Client: The target is an NTF2 fold immunity protein domain-containing protein from unclassified Cyanobacteriota.

Target sequence, possibly a single domain: MDNQKEIEKLFESRSEKIYEGFQEALNKYNLLDMRIIEFETATSPTKTKILDDLNEVLRENDIQGLYILQFTLIKGRGEECRWKIRLKNGRWIIKCE

Starting minibinder: DLLEELIEEFLEEFPDISDKIKELVIIFLTYAYDFFEEEEFSDEKLEEIDVEVFEYTDKDGNKYVTILFDFILENGIELIDKVTVEYN

Consultant: All structures and outcomes here are computed predictions, not assay results.

Client: The first mutant has Phe28Tyr in the binder's second helix and Asp58His in its first strand. Neither position has known contacts, since the starting design has no reliable pose. Does it bind more or less avidly?

Consultant: Less avidly, the predictions suggest. It has no reliable pose either, so contacts offer no explanation.

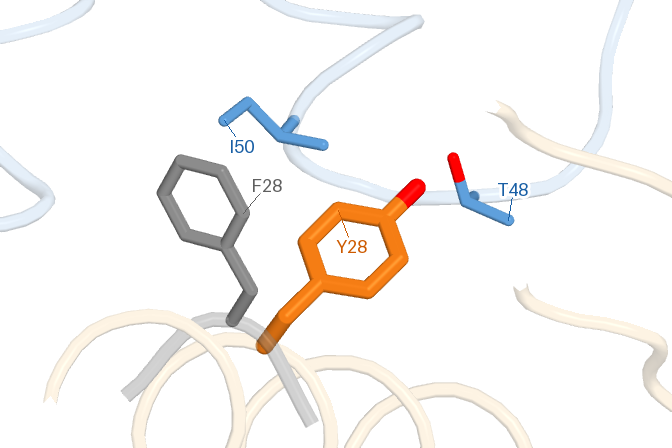
Phe28Tyr near target Thr48 and Ile50, with the old side chain gray, the new one orange and target residues blue. The close-ups each come from a single predicted structure, whose polar contacts are dashed; only those that persist from model to model count as bonds in the text.

Client: Is the binder improved by Phe71Tyr and Val85Pro, in its second and third strands, again without known contacts?

Consultant: It appears not; predicted binding worsens, and the pose remains uncertain. Proline lacks a backbone NH and generally suits strands poorly, which may contribute.

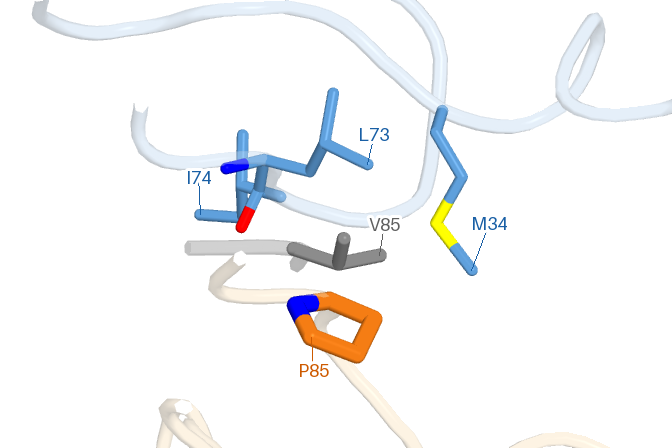
Val85Pro near target Met34, Leu73 and Ile74.

Client: What consequence does Asp16Glu, in a loop, have together with Phe28Tyr on the starting design?

Consultant: Predicted binding becomes much stronger, and this becomes the parent sequence. A definite pose emerges: Glu16 rests against target Tyr67, with a hydrogen bond involving the backbone, while Tyr28 meets target Ile18, Phe22 and Phe39. That greasy patch plausibly suits a ring, but neither replacement can be credited alone.

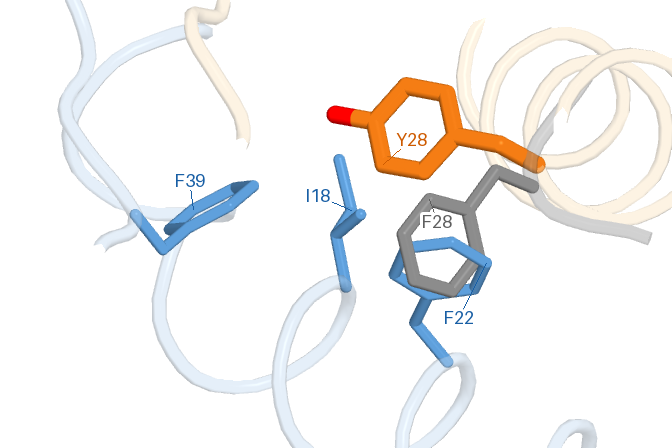
Phe28Tyr with target Ile18, Phe22 and Phe39.

Client: Binder Phe14, in a loop, lies against target Leu69, and Ile77, in the third strand, against target Gln4. After Phe14Arg and Ile77Leu, is binding more or less avid?

Consultant: Far less avid, as modelled, with no dependable pose. Putting a charge against leucine probably costs hydrophobic contact, though Leu77 may share the blame.

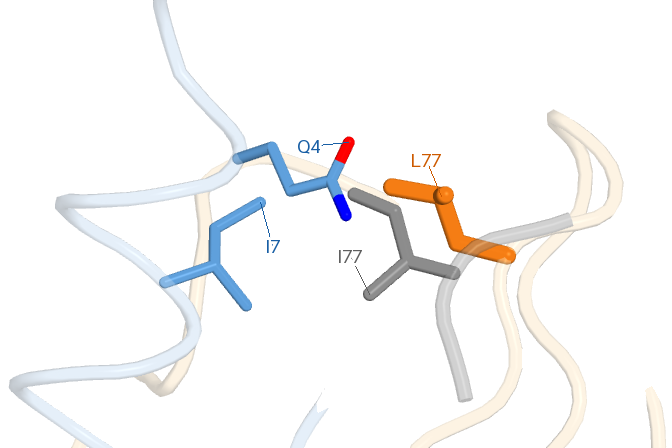
Ile77Leu near target Gln4 and Ile7.

Client: Is the binder improved by Glu23Gln and Glu47Lys? Helical Glu23 grazes target Leu31, and Glu47, in the first strand, pairs its backbone with target Leu73.

Consultant: It appears not; computed binding worsens sharply and the pose is lost. Both replacements remove negative charge, but these contacts don't explain why that would matter.

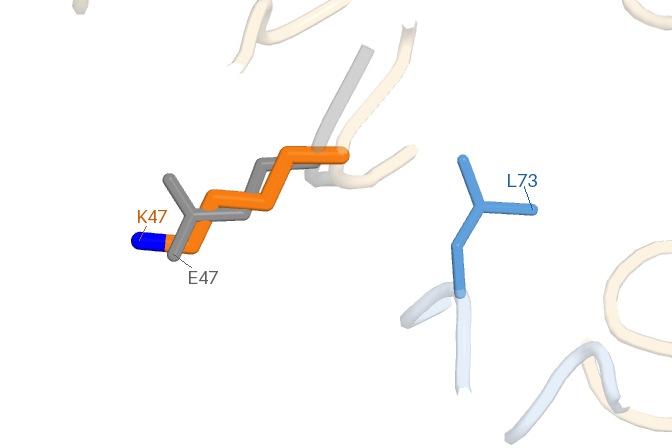
Glu47Lys near target Leu73.

Client: Leu6, in the binder's first helix, touches target Trp83. Glu86, in the third strand, makes backbone hydrogen bonding and a salt bridge with target Arg35. What consequence do Leu6Phe and Glu86Lys have?

Consultant: Predicted binding becomes much weaker, with no settled pose. Lysine would turn attraction to the arginine into repulsion, and phenylalanine may crowd the tryptophan.

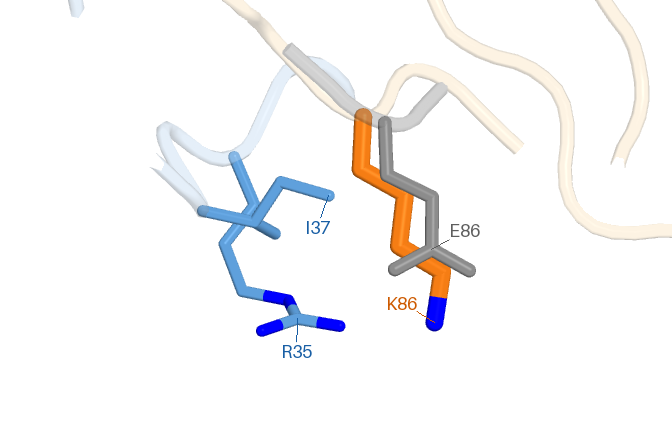
Glu86Lys near target Arg35 and Ile37.

Client: Helical Leu24 contacts target Phe22. Thr84, in the third strand, pairs with the backbone of target Ile37 and Glu38, touches the former and hydrogen bonds to the latter. Do Leu24Met and Thr84Leu make binding more or less avid?

Consultant: Much less avid, by prediction, and the pose becomes uncertain. Leucine lacks threonine's hydroxyl and strand-favoring branched shape, either of which could matter, as could the methionine.

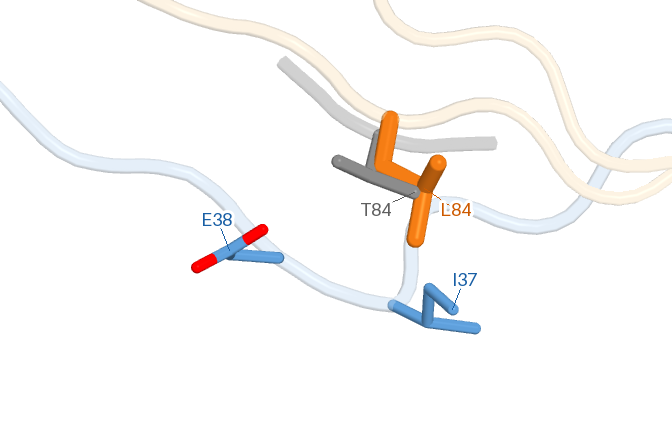
Thr84Leu near target Ile37 and Glu38.

Client: Is the binder improved by Ile17Phe and Tyr31Phe? Loop residue Ile17 sits against target Tyr67, and helical Tyr31 against target Gly21.

Consultant: It appears not; modelled binding worsens greatly, leaving no trustworthy pose. A ring may be too bulky at position 17, though this pair doesn't separate the effects.

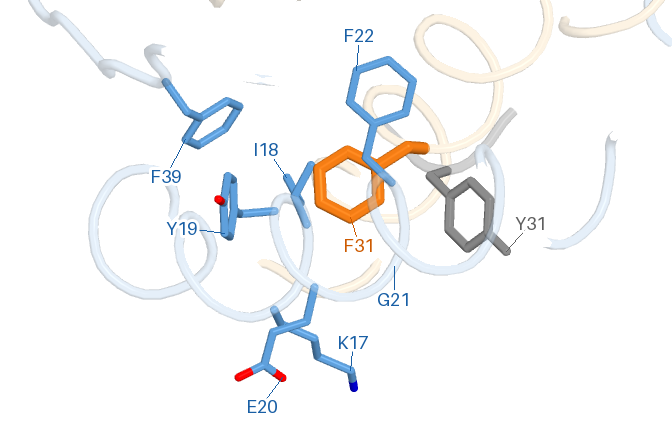
Tyr31Phe near target Lys17, Ile18, Gly21 and Phe22.

Client: What consequence does Leu24Met, beside target Phe22, have with Ile49Phe? Ile49, in the first strand, touches target Phe71 and pairs with its backbone.

Consultant: Binding is expected to become far weaker, and the pose is again undefined. Extra bulk might push the paired strands apart. Methionine is also suspect, being common to both poor mutants at position 24, but it is never tested alone.

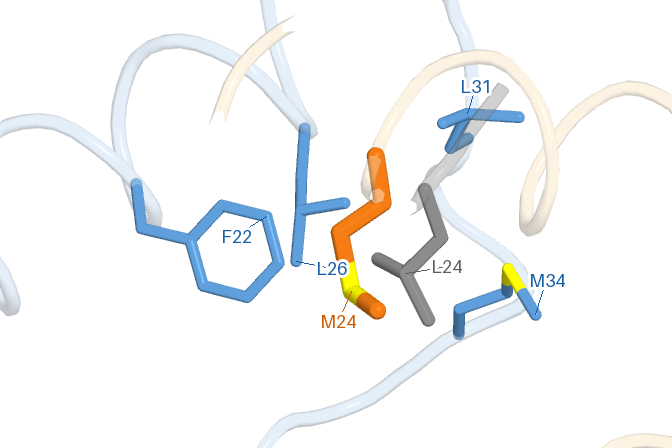
Leu24Met near target Phe22, Leu26, Leu31 and Met34.

Client: In that same strand, Val51 pairs with target Leu69 and touches Leu69 and Phe71, while Tyr56 covers target Val57, Leu58 and Asn61. After Val51Phe and Tyr56Ile, is binding more or less avid?

Consultant: Far less avid, the models suggest, with no clear pose. Phenylalanine may overfill a tight site while isoleucine leaves a broad one uncovered.

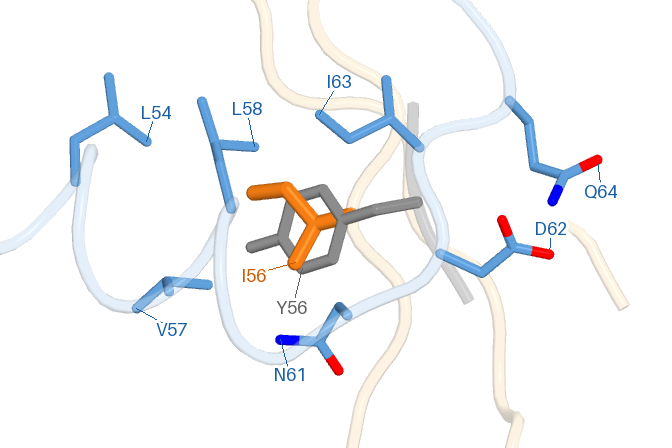
Tyr56Ile near target Val57, Leu58 and Asn61.

Client: Is the binder improved by Phe10Trp and Ile80Leu? Phe10, in the first helix, contacts target Leu69, Phe71, Ile85 and Trp92. Ile80, in the third strand, pairs with target Ala42 and touches Ala42 and Lys47.

Consultant: It appears not; predicted binding worsens markedly, although a pose survives. Trp10 trades target Trp92 for Leu87 and Ile93. Leu80 keeps the backbone pairing, but its packing moves from target Ala42 to Ile50. Elsewhere, the binder loses contacts with target Ile7 and Phe11, so the new shapes may disturb the wider fit.

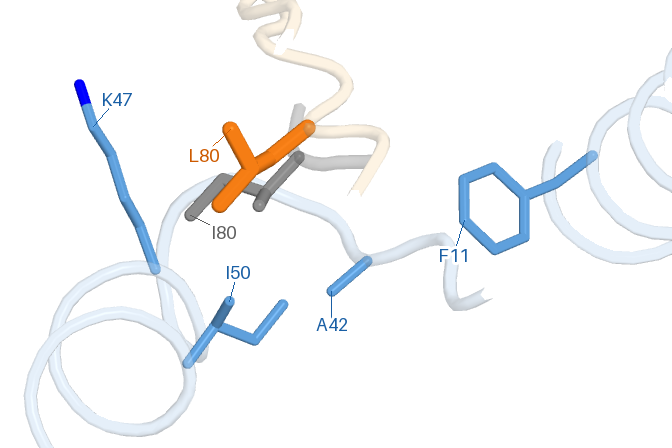
Ile80Leu with target Phe11, Ala42, Lys47 and Ile50.

Client: In the second helix, Ile27 touches target Phe22 and Tyr29, and Tyr28 touches target Ile18, Phe22 and Phe39. What consequence do Ile27Ala and Tyr28Phe have?

Consultant: Predicted binding becomes stronger, giving a new parent sequence. Ala27 keeps only target Tyr29, while Phe28 meets target Phe22, Ala25, Leu26 and Ile36. Binder Leu24 moves from target Phe22 to Leu31 and Met34. A smaller neighbor and a ring without a hydroxyl may together seat the helix better. Position 28 is back to its starting residue, so tyrosine isn't essential there.

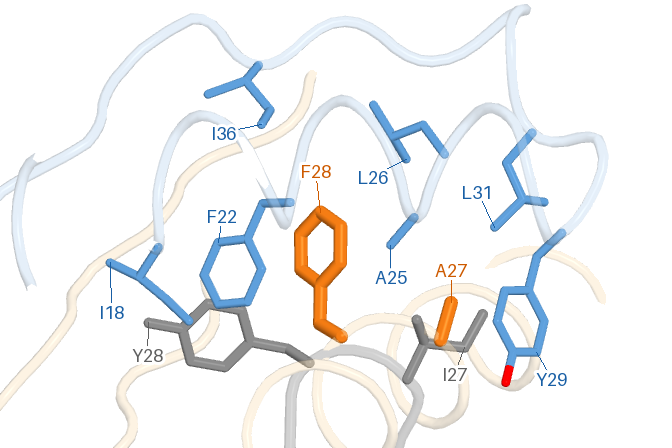
Tyr28Phe and Ile27Ala with target Phe22, Ala25, Leu26, Tyr29 and Ile36.

Client: Binder Leu6 now contacts target Trp83, Ile85 and Lys95, while Glu78, in the third strand, only skims target Ala42, Thr43, Ser44 and Lys47. After Leu6Val and Glu78Ser, is binding more or less avid?

Consultant: Much less avid, as computed, and the pose shifts. Ser78 hydrogen bonds with target Ser44, but Val6 has no stable contact, and binder Phe10 loses target Phe71, Ile85 and Leu87. Valine is probably too short to help anchor the first helix.

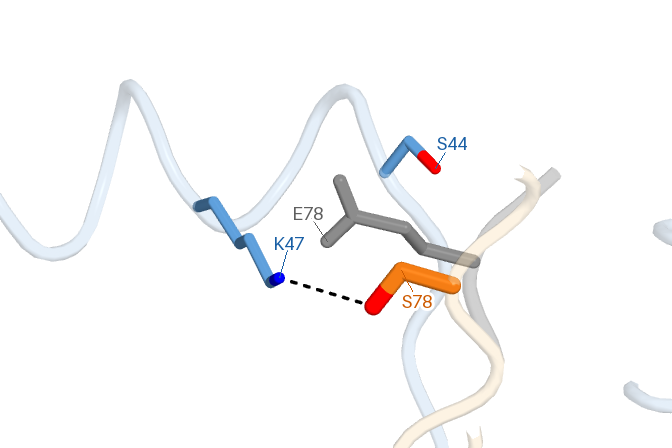
Glu78Ser with target Ser44 and Lys47.

Client: Is the binder improved by Val53Tyr and Phe71Gln? Val53, in the first strand, pairs with and touches target Leu69. Phe71, in the second, lies against target Arg14.

Consultant: It appears not; predicted binding worsens greatly as the binder shifts. Gln71 hydrogen bonds to target Arg14, but Tyr53 makes no lasting contact, and the first helix loses packing on target Phe71 and Ile85. Tyrosine may be too large for the strand junction.

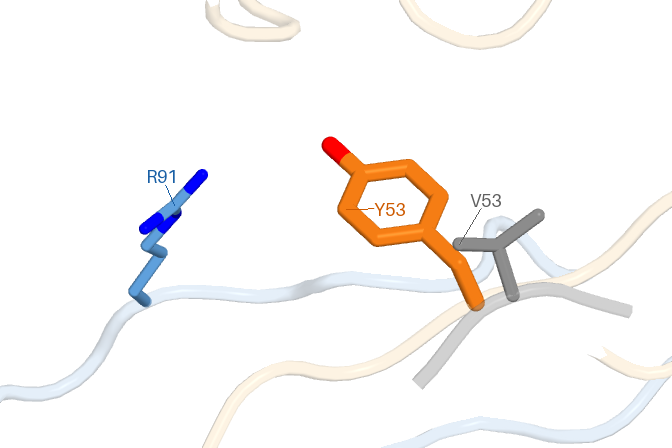
Val53Tyr near target Arg91.

Client: What consequence do Tyr31Phe and Phe69Ile have? Tyr31 now contacts target Ile18, Gly21 and Phe22, and Phe69, in the second strand, also touches that Phe22.

Consultant: Modelled binding becomes stronger, and this is the new parent sequence. Both positions keep their partners. Binder Ile49, Phe54 and Leu79 gain target Trp83, Leu58 and Ile7 respectively, while Val83 loses target Phe39. Trimming both side chains may allow a closer fit. Tyr31Phe is evidently tolerated here, so its earlier showing may reflect Ile17Phe or the different parent.

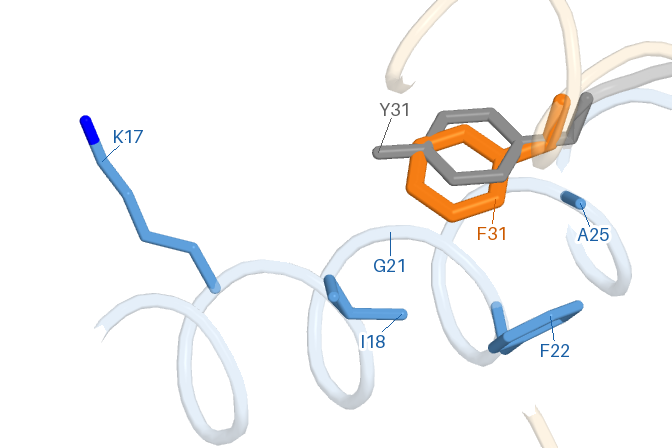
Tyr31Phe with target Ile18, Gly21 and Phe22.

Client: Glu55, in the first strand, pairs with target Leu66 and touches Ile68. Leu79, in the third, contacts target Ile7 and Phe11. After Glu55Asp and Leu79Arg, is binding more or less avid?

Consultant: Less avid, by prediction, so the parent sequence stays. Asp55 keeps target Ile68 but loses the backbone pairing. Arg79 keeps target Phe11 and hydrogen bonds to Thr41, but gives up Ile7. The gains, including a few elsewhere, apparently don't repay the lost pairing and hydrophobic contact.

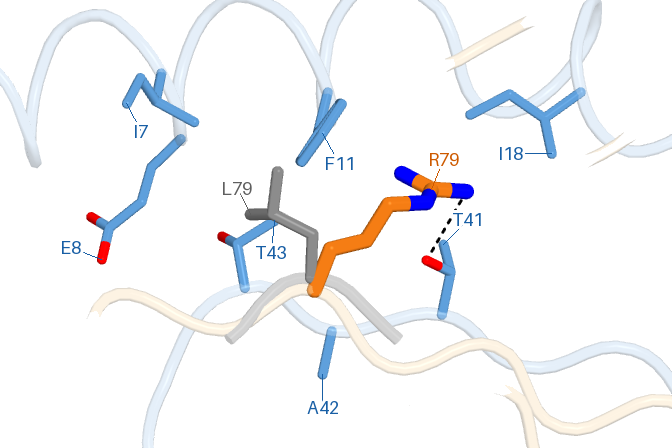
Leu79Arg with target Ile7, Phe11 and Thr41.

Client: Which design is best overall?

Consultant: The one carrying Asp16Glu, Ile27Ala, Tyr31Phe and Phe69Ile. It has a confidently modelled interface and is predicted to bind far better than the start.

Final sequence: DLLEELIEEFLEEFPEISDKIKELVIAFLTFAYDFFEEEEFSDEKLEEIDVEVFEYTDKDGNKYVTILIDFILENGIELIDKVTVEYN

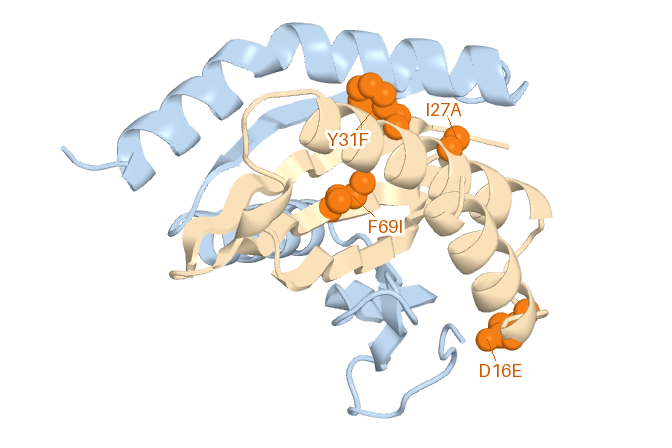
The whole final complex, with the target pale blue, the binder pale orange and side chains that differ from the start as orange spheres.

Client: What does this target want from a binder?

Consultant: The predictions favor backbone pairing along two strands. The binder's first strand, from Glu47 to Glu55, runs along target Leu66 to Lys75, and its third, from Glu78 to Glu86, along target Arg35 to Ser44. Compact, branched residues suit binder positions 49, 51, 53, 80 and 84.

They also favor fitted hydrophobic side chains. Binder Leu6 and Phe10 cover the target patch around Phe71, Trp83 and Ile85, Phe14 meets target Leu69, Tyr56 meets target Leu58, and Leu79 meets target Ile7 and Phe11. Around target Phe22, the preferred combination is phenylalanine at 28 and 31, isoleucine at 69 and a small alanine at 27. Binder Glu39, Asp50, Asp70 and Glu86 offer acids to target Arg14, Lys47 and Arg35.

Since replacements come in pairs, the warnings are inferences. The predictions argue against large rings at the strand junctions, resizing positions 6 and 10, placing charges against hydrophobic patches, and facing target Arg35 with a positive charge.